Researcher: One tryptophan on this target, a nitroreductase domain-containing protein from Mycosphaerellales, draws several binder strands around it.

The target sequence is: MLGKMIGGFAGAYGTVLWLEDTEALDGLAAKNPLFGSLVPQWGDHSSGMHQFLAWTALELEGLGCNLQHFNFMDEFETAVKKEWDLPDTWRLKSQLVFGAPVDGKLVRRKERTYAPLEERVKVFGA

The starting minibinder is: HREIVRRKSSPGYRVLIVSFNDDDDDDDDDDSISSFLFRTFVIVVIFNPGADVEKLEPIILRVIDRLEEFSNDDDDS

The predicted pose of the binder on its target:
Amino acid sequence: MLGKMIGGFAGAYGTVLWLEDTEALDGLAAKNPLFGSLVPQWGDHSSGMHQFLAWTALELEGLGCNLQHFNFMDEFETAVKKEWDLPDTWRLKSQLVFGAPVDGKLVRRKERTYAPLEERVKVFGA
Amino acid sequence: HREIVRRKSSPGYRVLIVSFNDDDDDDDDDDSISSFLFRTFVIVVIFNPGADVEKLEPIILRVIDRLEEFSNDDDDS
């Protein structure tokens, strides 16, 4: 099971591992004491925005991608750091697997359904 | 500013370690924290055995360039 999760889907060319450097986070927090306790959260926001950009850029280059979060298991993060000799101070956040597009279908054509607008939107001050 | 470290990894894996440096860390007036786009992340790109790294690495480098551009360079501050 763990080895299958590390490998992603069959036919993958590779994986982009996303990590936060806790030493960099600590340094930034120390320079900005008013916001120091928020720095890890803001780091995760920034990482997420960059993960989305990388995913879309890879798909624009013609690669298929799948974003995985097997790091919810502590043993997965430990195994990844051991396998690739990564610092213990880095925290694994996600795995962006890239490979060939599935059957040449790059665009999802599934029609979406939505709850009524009034259940999803509130207007104030009107 | 990014830093790329290439590793040989046995058996047959190729690994890039990419970090994004900020050269103006000692001159800040709290401007960098207010942007929310600080680069405390590191990416590790692993190419599986048998992957065509000669074709794939240039693609990955272009993606890394887009990440650097999105994060705003220090010329804006």

How do they meet?

Modeller: That is target Trp84. Nearby, the binder's third strand pairs with a target strand, while its helices cover target Trp42 and His50. These structures, and every verdict on binding, come from computation rather than measurement.

Researcher: Is binding enhanced by changing binder Phe41 to Tyr, Ile46 to Val and Leu67 to Tyr?

Modeller: No, it is predicted to be diminished. Both tyrosines hydrogen-bond to target His50, but position 41 loses target Trp18 and position 67 loses target Ala54. Val46 keeps the old contacts. The polar gains may not repay the lost packing.

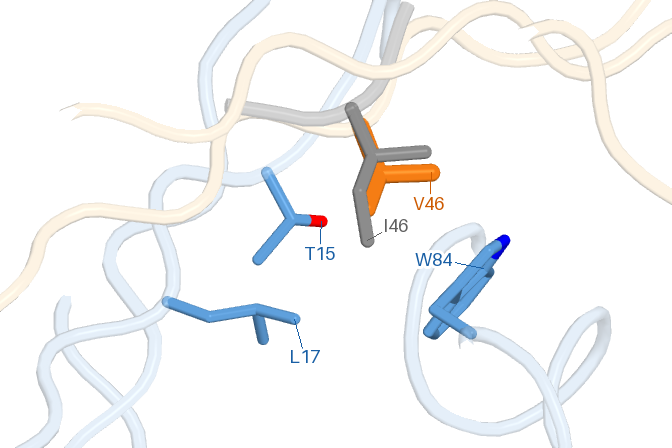
Ile46 to Val by target Thr15, Leu17 and Trp84, with the old side chain gray, the new orange and the target blue. Each close-up shows one of several predicted models, with close polar atoms joined by dashes; a bond that most other predictions lack is treated as absent in the text.

Researcher: Predict the consequence of Phe38 to Ala, Thr40 to Ala, Leu67 to Pro and Phe70 to Leu.

Modeller: Probably weaker engagement. Binder positions 38, 67 and 70 all disengage, giving up contacts that include target Trp42 and Leu53. Proline may also distort the binder's second helix.

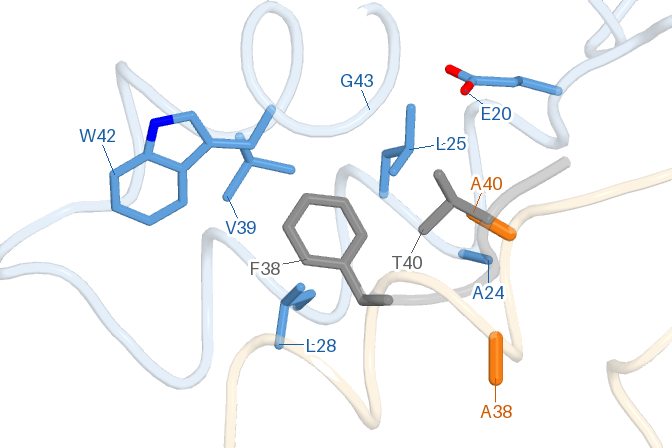
Thr40 to Ala and Phe38 to Ala, by target Leu25, Leu28 and Trp42.

Researcher: Does Pro11 to Glu, with Phe38 to Leu, Thr40 to Ser and Phe41 to Thr, improve binding, or is it a liability?

Modeller: It improves predicted binding, making this candidate the running best. Thr41 keeps target Trp18 and adds a hydrogen bond to target Glu20, which Ser40 still bonds. Leu38 shifts to target His50, while Glu11 approaches like-charged target Glu83. A small hydroxyl plausibly suits Glu20, though no substitution is isolated.

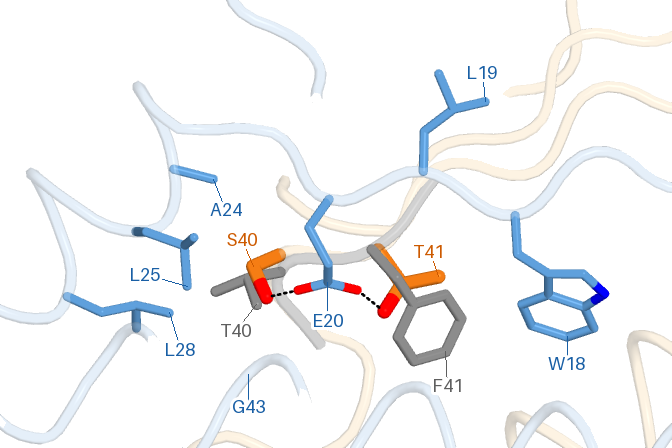
Thr40 to Ser and Phe41 to Thr, by target Trp18 and Glu20.

Researcher: Would Val42 to Gln, Ile46 to Leu and Leu67 to Trp hurt the binder's grip?

Modeller: Yes, they are expected to weaken it. Each position keeps its partners, so direct contacts explain little. Losing beta-branched residues, which favor strands, may matter.

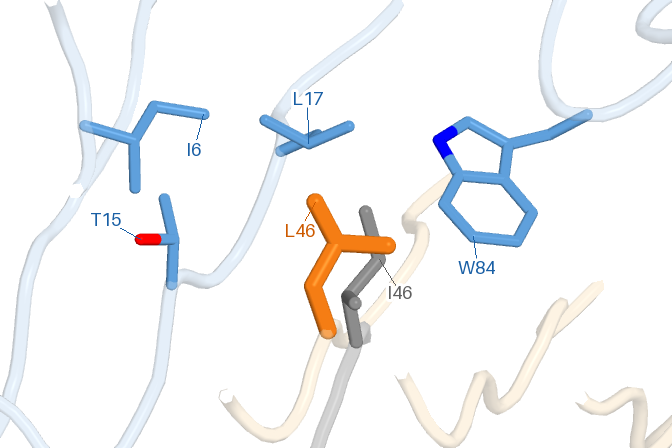
Ile46 to Leu, by target Leu17 and Trp84.

Researcher: After Asp25 to Asn, Arg39 to Ser and Ser40 to Pro, how well does it bind?

Modeller: Probably about as well as before, so the running best stands. Pro40 loses the hydrogen bond to target Glu20 but meets target Leu28, which Ser39 now only grazes. Binder position 25 stays off the interface.

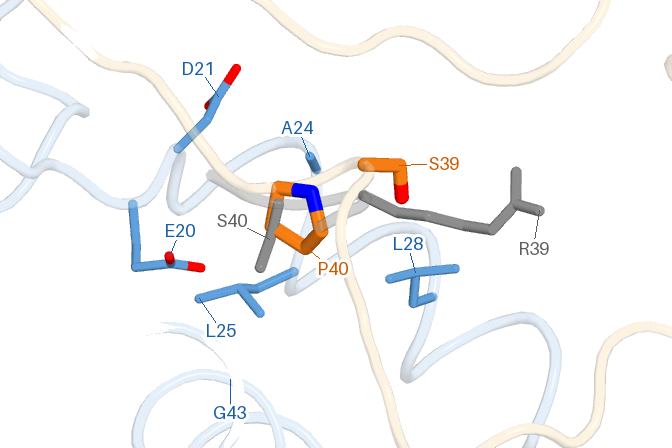
Ser40 to Pro and Arg39 to Ser, by target Glu20 and Leu28.

Researcher: Could Val42 to Tyr, Leu56 to Ile, Arg62 to Thr and Ser71 to Thr weaken the interaction?

Modeller: Yes, weakening is predicted. Thr62 loses the salt bridge to target Glu61, a plausible cost. Ile56 trades target Leu63 for Phe98, while Tyr42 keeps target Trp90 and Thr71 still bonds target His50.

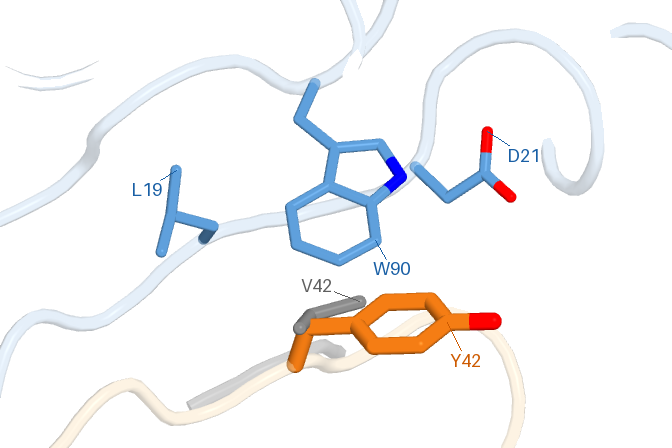
Val42 to Tyr, by target Leu19, Asp21 and Trp90.

Researcher: Is binding enhanced by changing binder Tyr13 to Asp, Ile17 to Ala and Asp25 to Glu?

Modeller: No, modelled binding is diminished. Ala17 no longer reaches target Trp90, and Asp13 sets a charge against target Trp84 where a ring lay. Both may erode hydrophobic cover. Glu25 makes no lasting contact.

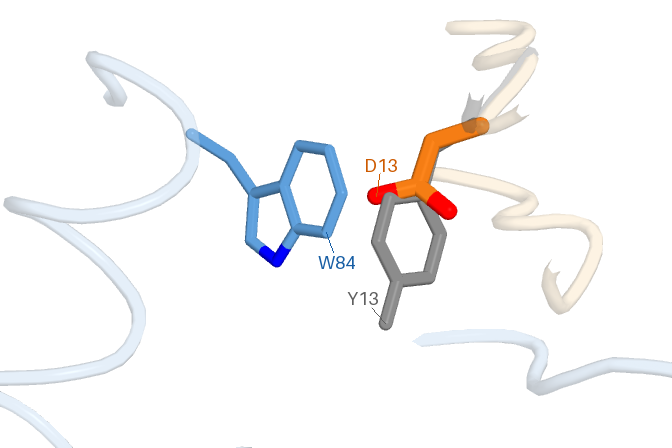
Tyr13 to Asp, by target Trp84.

Researcher: Predict the consequence of Asn21 to Ser, Leu67 to Val and Phe70 to Met.

Modeller: Probably no change in engagement, and they are not kept. Val67 exchanges target Trp18 for Ala54, Met70 retains only target Leu53, and Ser21 sheds marginal contacts. A new hydrogen bond from binder Thr41 to target His50 may compensate.

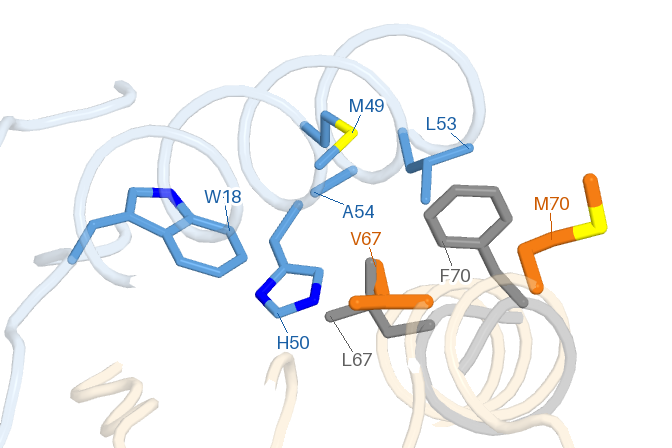
Leu67 to Val and Phe70 to Met, by target Trp18, His50 and Leu53.

Researcher: Does Phe36 to Lys, with Ser40 to Ala and Val42 to Ile, improve binding, or is it a liability?

Modeller: It improves computed binding and becomes the running best. Ile42, larger but still beta-branched, keeps target Trp90 and spreads across target Leu19, Glu20 and Asp21. Lys36 releases target Trp42, which binder Leu37 takes up. The added packing may outweigh Ala40's lost hydrogen bond to Glu20.

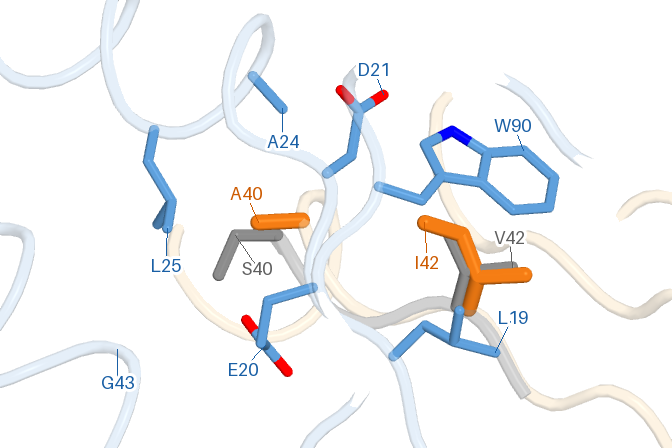
Val42 to Ile and Ser40 to Ala, by target Leu19, Glu20 and Trp90.

Researcher: Would Lys8 to Ser, Val15 to Ser and Ile46 to Val hurt the grip?

Modeller: No, predicted binding holds steady, as does the running best. Ser15 replaces nonpolar contact with target Trp84 by a hydrogen bond, perhaps an even trade. Val46 keeps its partners, and position 8 remains unengaged.

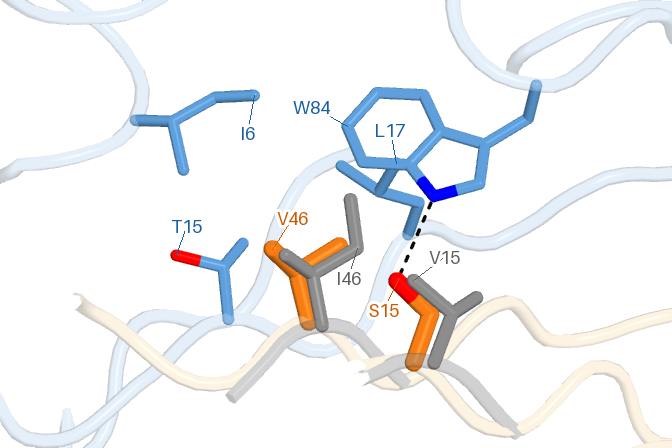
Ile46 to Val and Val15 to Ser, by target Leu17 and Trp84.

Researcher: After Val15 to Ile, Ala40 to Leu, Ile42 to Glu and Phe47 to Lys, how well does it bind?

Modeller: Far less well, by prediction. Leu40 loses the backbone hydrogen bond to target Asp21, and Glu42 brings like charge beside that aspartate. Lys47 gives up target Phe98, though Ile15 keeps target Trp84. Together they may loosen both ends of the strand pairing.

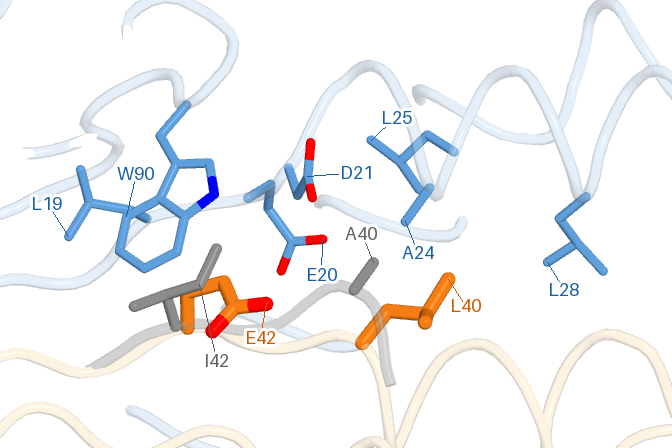
Ile42 to Glu and Ala40 to Leu, by target Asp21, Ala24 and Trp90.

Researcher: Could changing binder Tyr13 to Met, Ile43 to Met, Ile46 to Phe and Leu56 to Tyr weaken the interaction?

Modeller: Yes, that is the expected result. Yet Met13 keeps target Trp84, Met43 adds target Val16, Phe46 adds target Ile6, and Tyr56 hydrogen-bonds to target Tyr13. These contacts don't explain the decline.

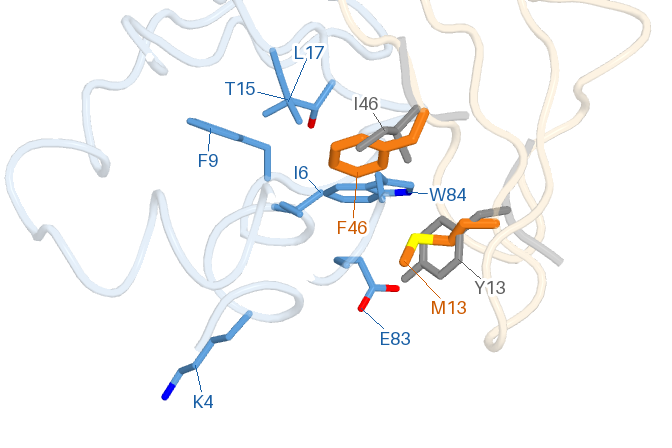
Ile46 to Phe and Tyr13 to Met, by target Ile6, Leu17 and Trp84.

Researcher: Is binding enhanced by Arg7 to Ala, Ile33 to Leu, Ala40 to Asp and Phe47 to Val?

Modeller: No, computed binding is diminished. Ala7 loses the hydrogen bond to target Trp84's backbone, Leu33 loses target Phe35, and Val47 loses target Phe98. Asp40 may also repel target Glu20.

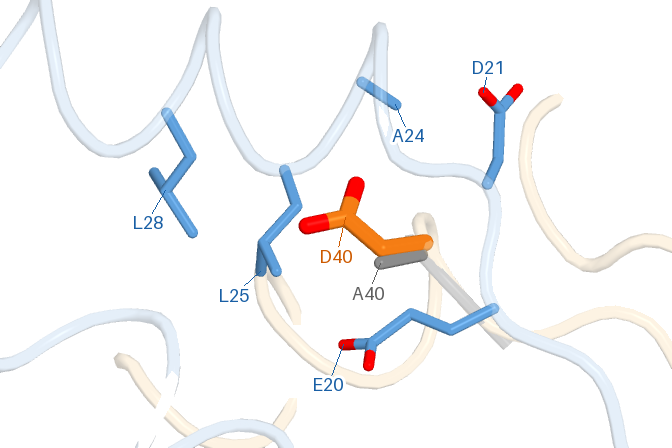
Ala40 to Asp, by target Glu20 and Asp21.

Researcher: Predict the consequence of Ile46 to Arg, Ala51 to Leu, Arg62 to Ile and Leu67 to Phe.

Modeller: Probably weaker engagement. Arg46 gains a salt bridge to target Glu83 but leaves target Leu17, while Ile62 forfeits the bridge to target Glu61. Leu51 and Phe67 retain their partners. The new charge pair seems insufficient compensation.

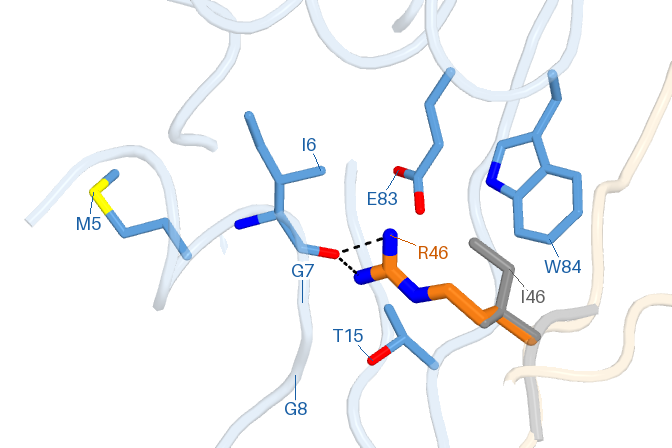
Ile46 to Arg, by target Glu83 and Trp84.

Researcher: Does Ile17 to Val, with Leu37 to Lys, Leu38 to Ile and Ile46 to Phe, improve binding, or is it a liability?

Modeller: It's a large predicted liability. Lys37 abandons target Leu28, Trp42 and Ser46, and Ile38 moves there from target His50, suggesting a rearranged first helix. Val17 keeps target Trp90. Phe46 again reaches target Ile6, and again belongs to a poorer candidate.

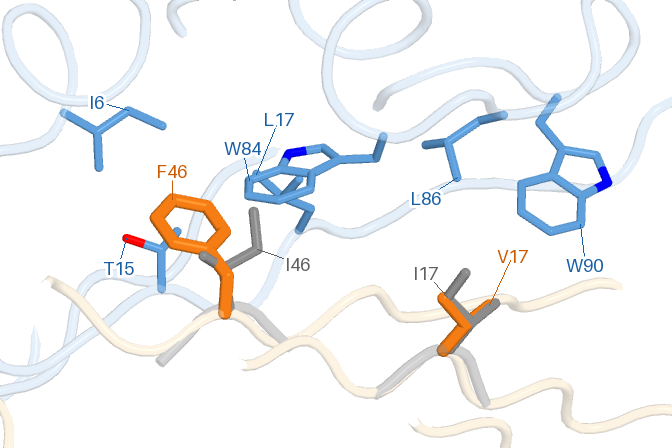
Ile46 to Phe and Ile17 to Val, by target Ile6, Trp84 and Trp90.

Researcher: Would changing binder Arg7 to Gly, Tyr13 to Phe, Ala40 to Ser and Arg62 to Lys hurt the grip?

Modeller: Yes, modelled binding weakens. Phe13 and Lys62 preserve their contacts, and Ser40 regains target Glu20. Gly7 loses the bond to target Trp84's backbone and may make its own strand floppier.

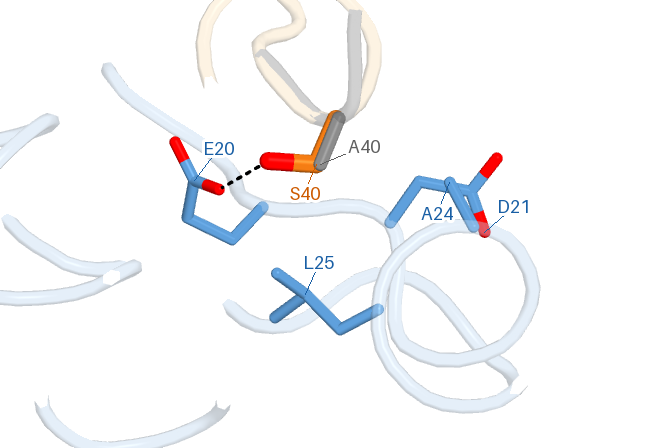
Ala40 to Ser, by target Glu20, Asp21 and Leu25.

Researcher: Which candidate is best overall?

Modeller: The predictions favor the one combining Pro11 to Glu, Phe36 to Lys, Phe38 to Leu, Thr40 to Ala, Phe41 to Thr and Val42 to Ile: HREIVRRKSSEGYRVLIVSFNDDDDDDDDDDSISSKLLRATIIVVIFNPGADVEKLEPIILRVIDRLEEFSNDDDDS

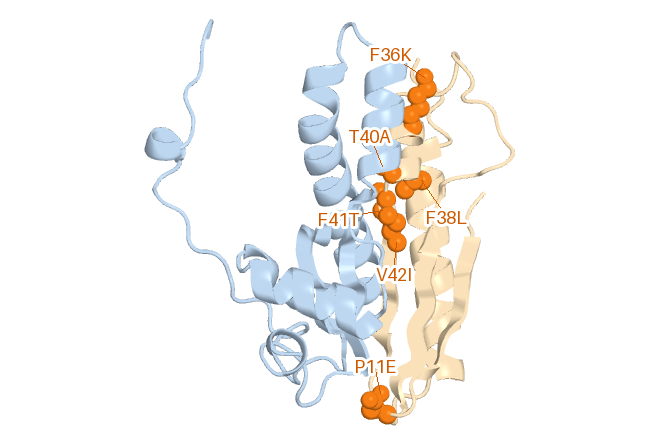
The final complex, with the target pale blue, the binder pale orange and side chains differing from the start as orange spheres.

Researcher: What does this target want from a binder?

Modeller: The predictions favor a paired strand rich in beta-branched residues: Thr41 bonding target Glu20, Ile42 against target Trp90, and Val44 and Ile46 over target Leu17. Flanking it, they favor a small, uncharged residue at 40 and Phe47 against target Phe98.

Elsewhere they favor nonpolar Leu37 on target Trp42 and aliphatic Leu67 by target His50, with Arg7 reaching target Trp84's backbone and Arg62 pairing with target Glu61.

They disfavor acids at binder positions 40 and 42, lysine at 37 or 47, and aromatics at 46 or 67. Because the substitutions come in groups, each preference is an inference.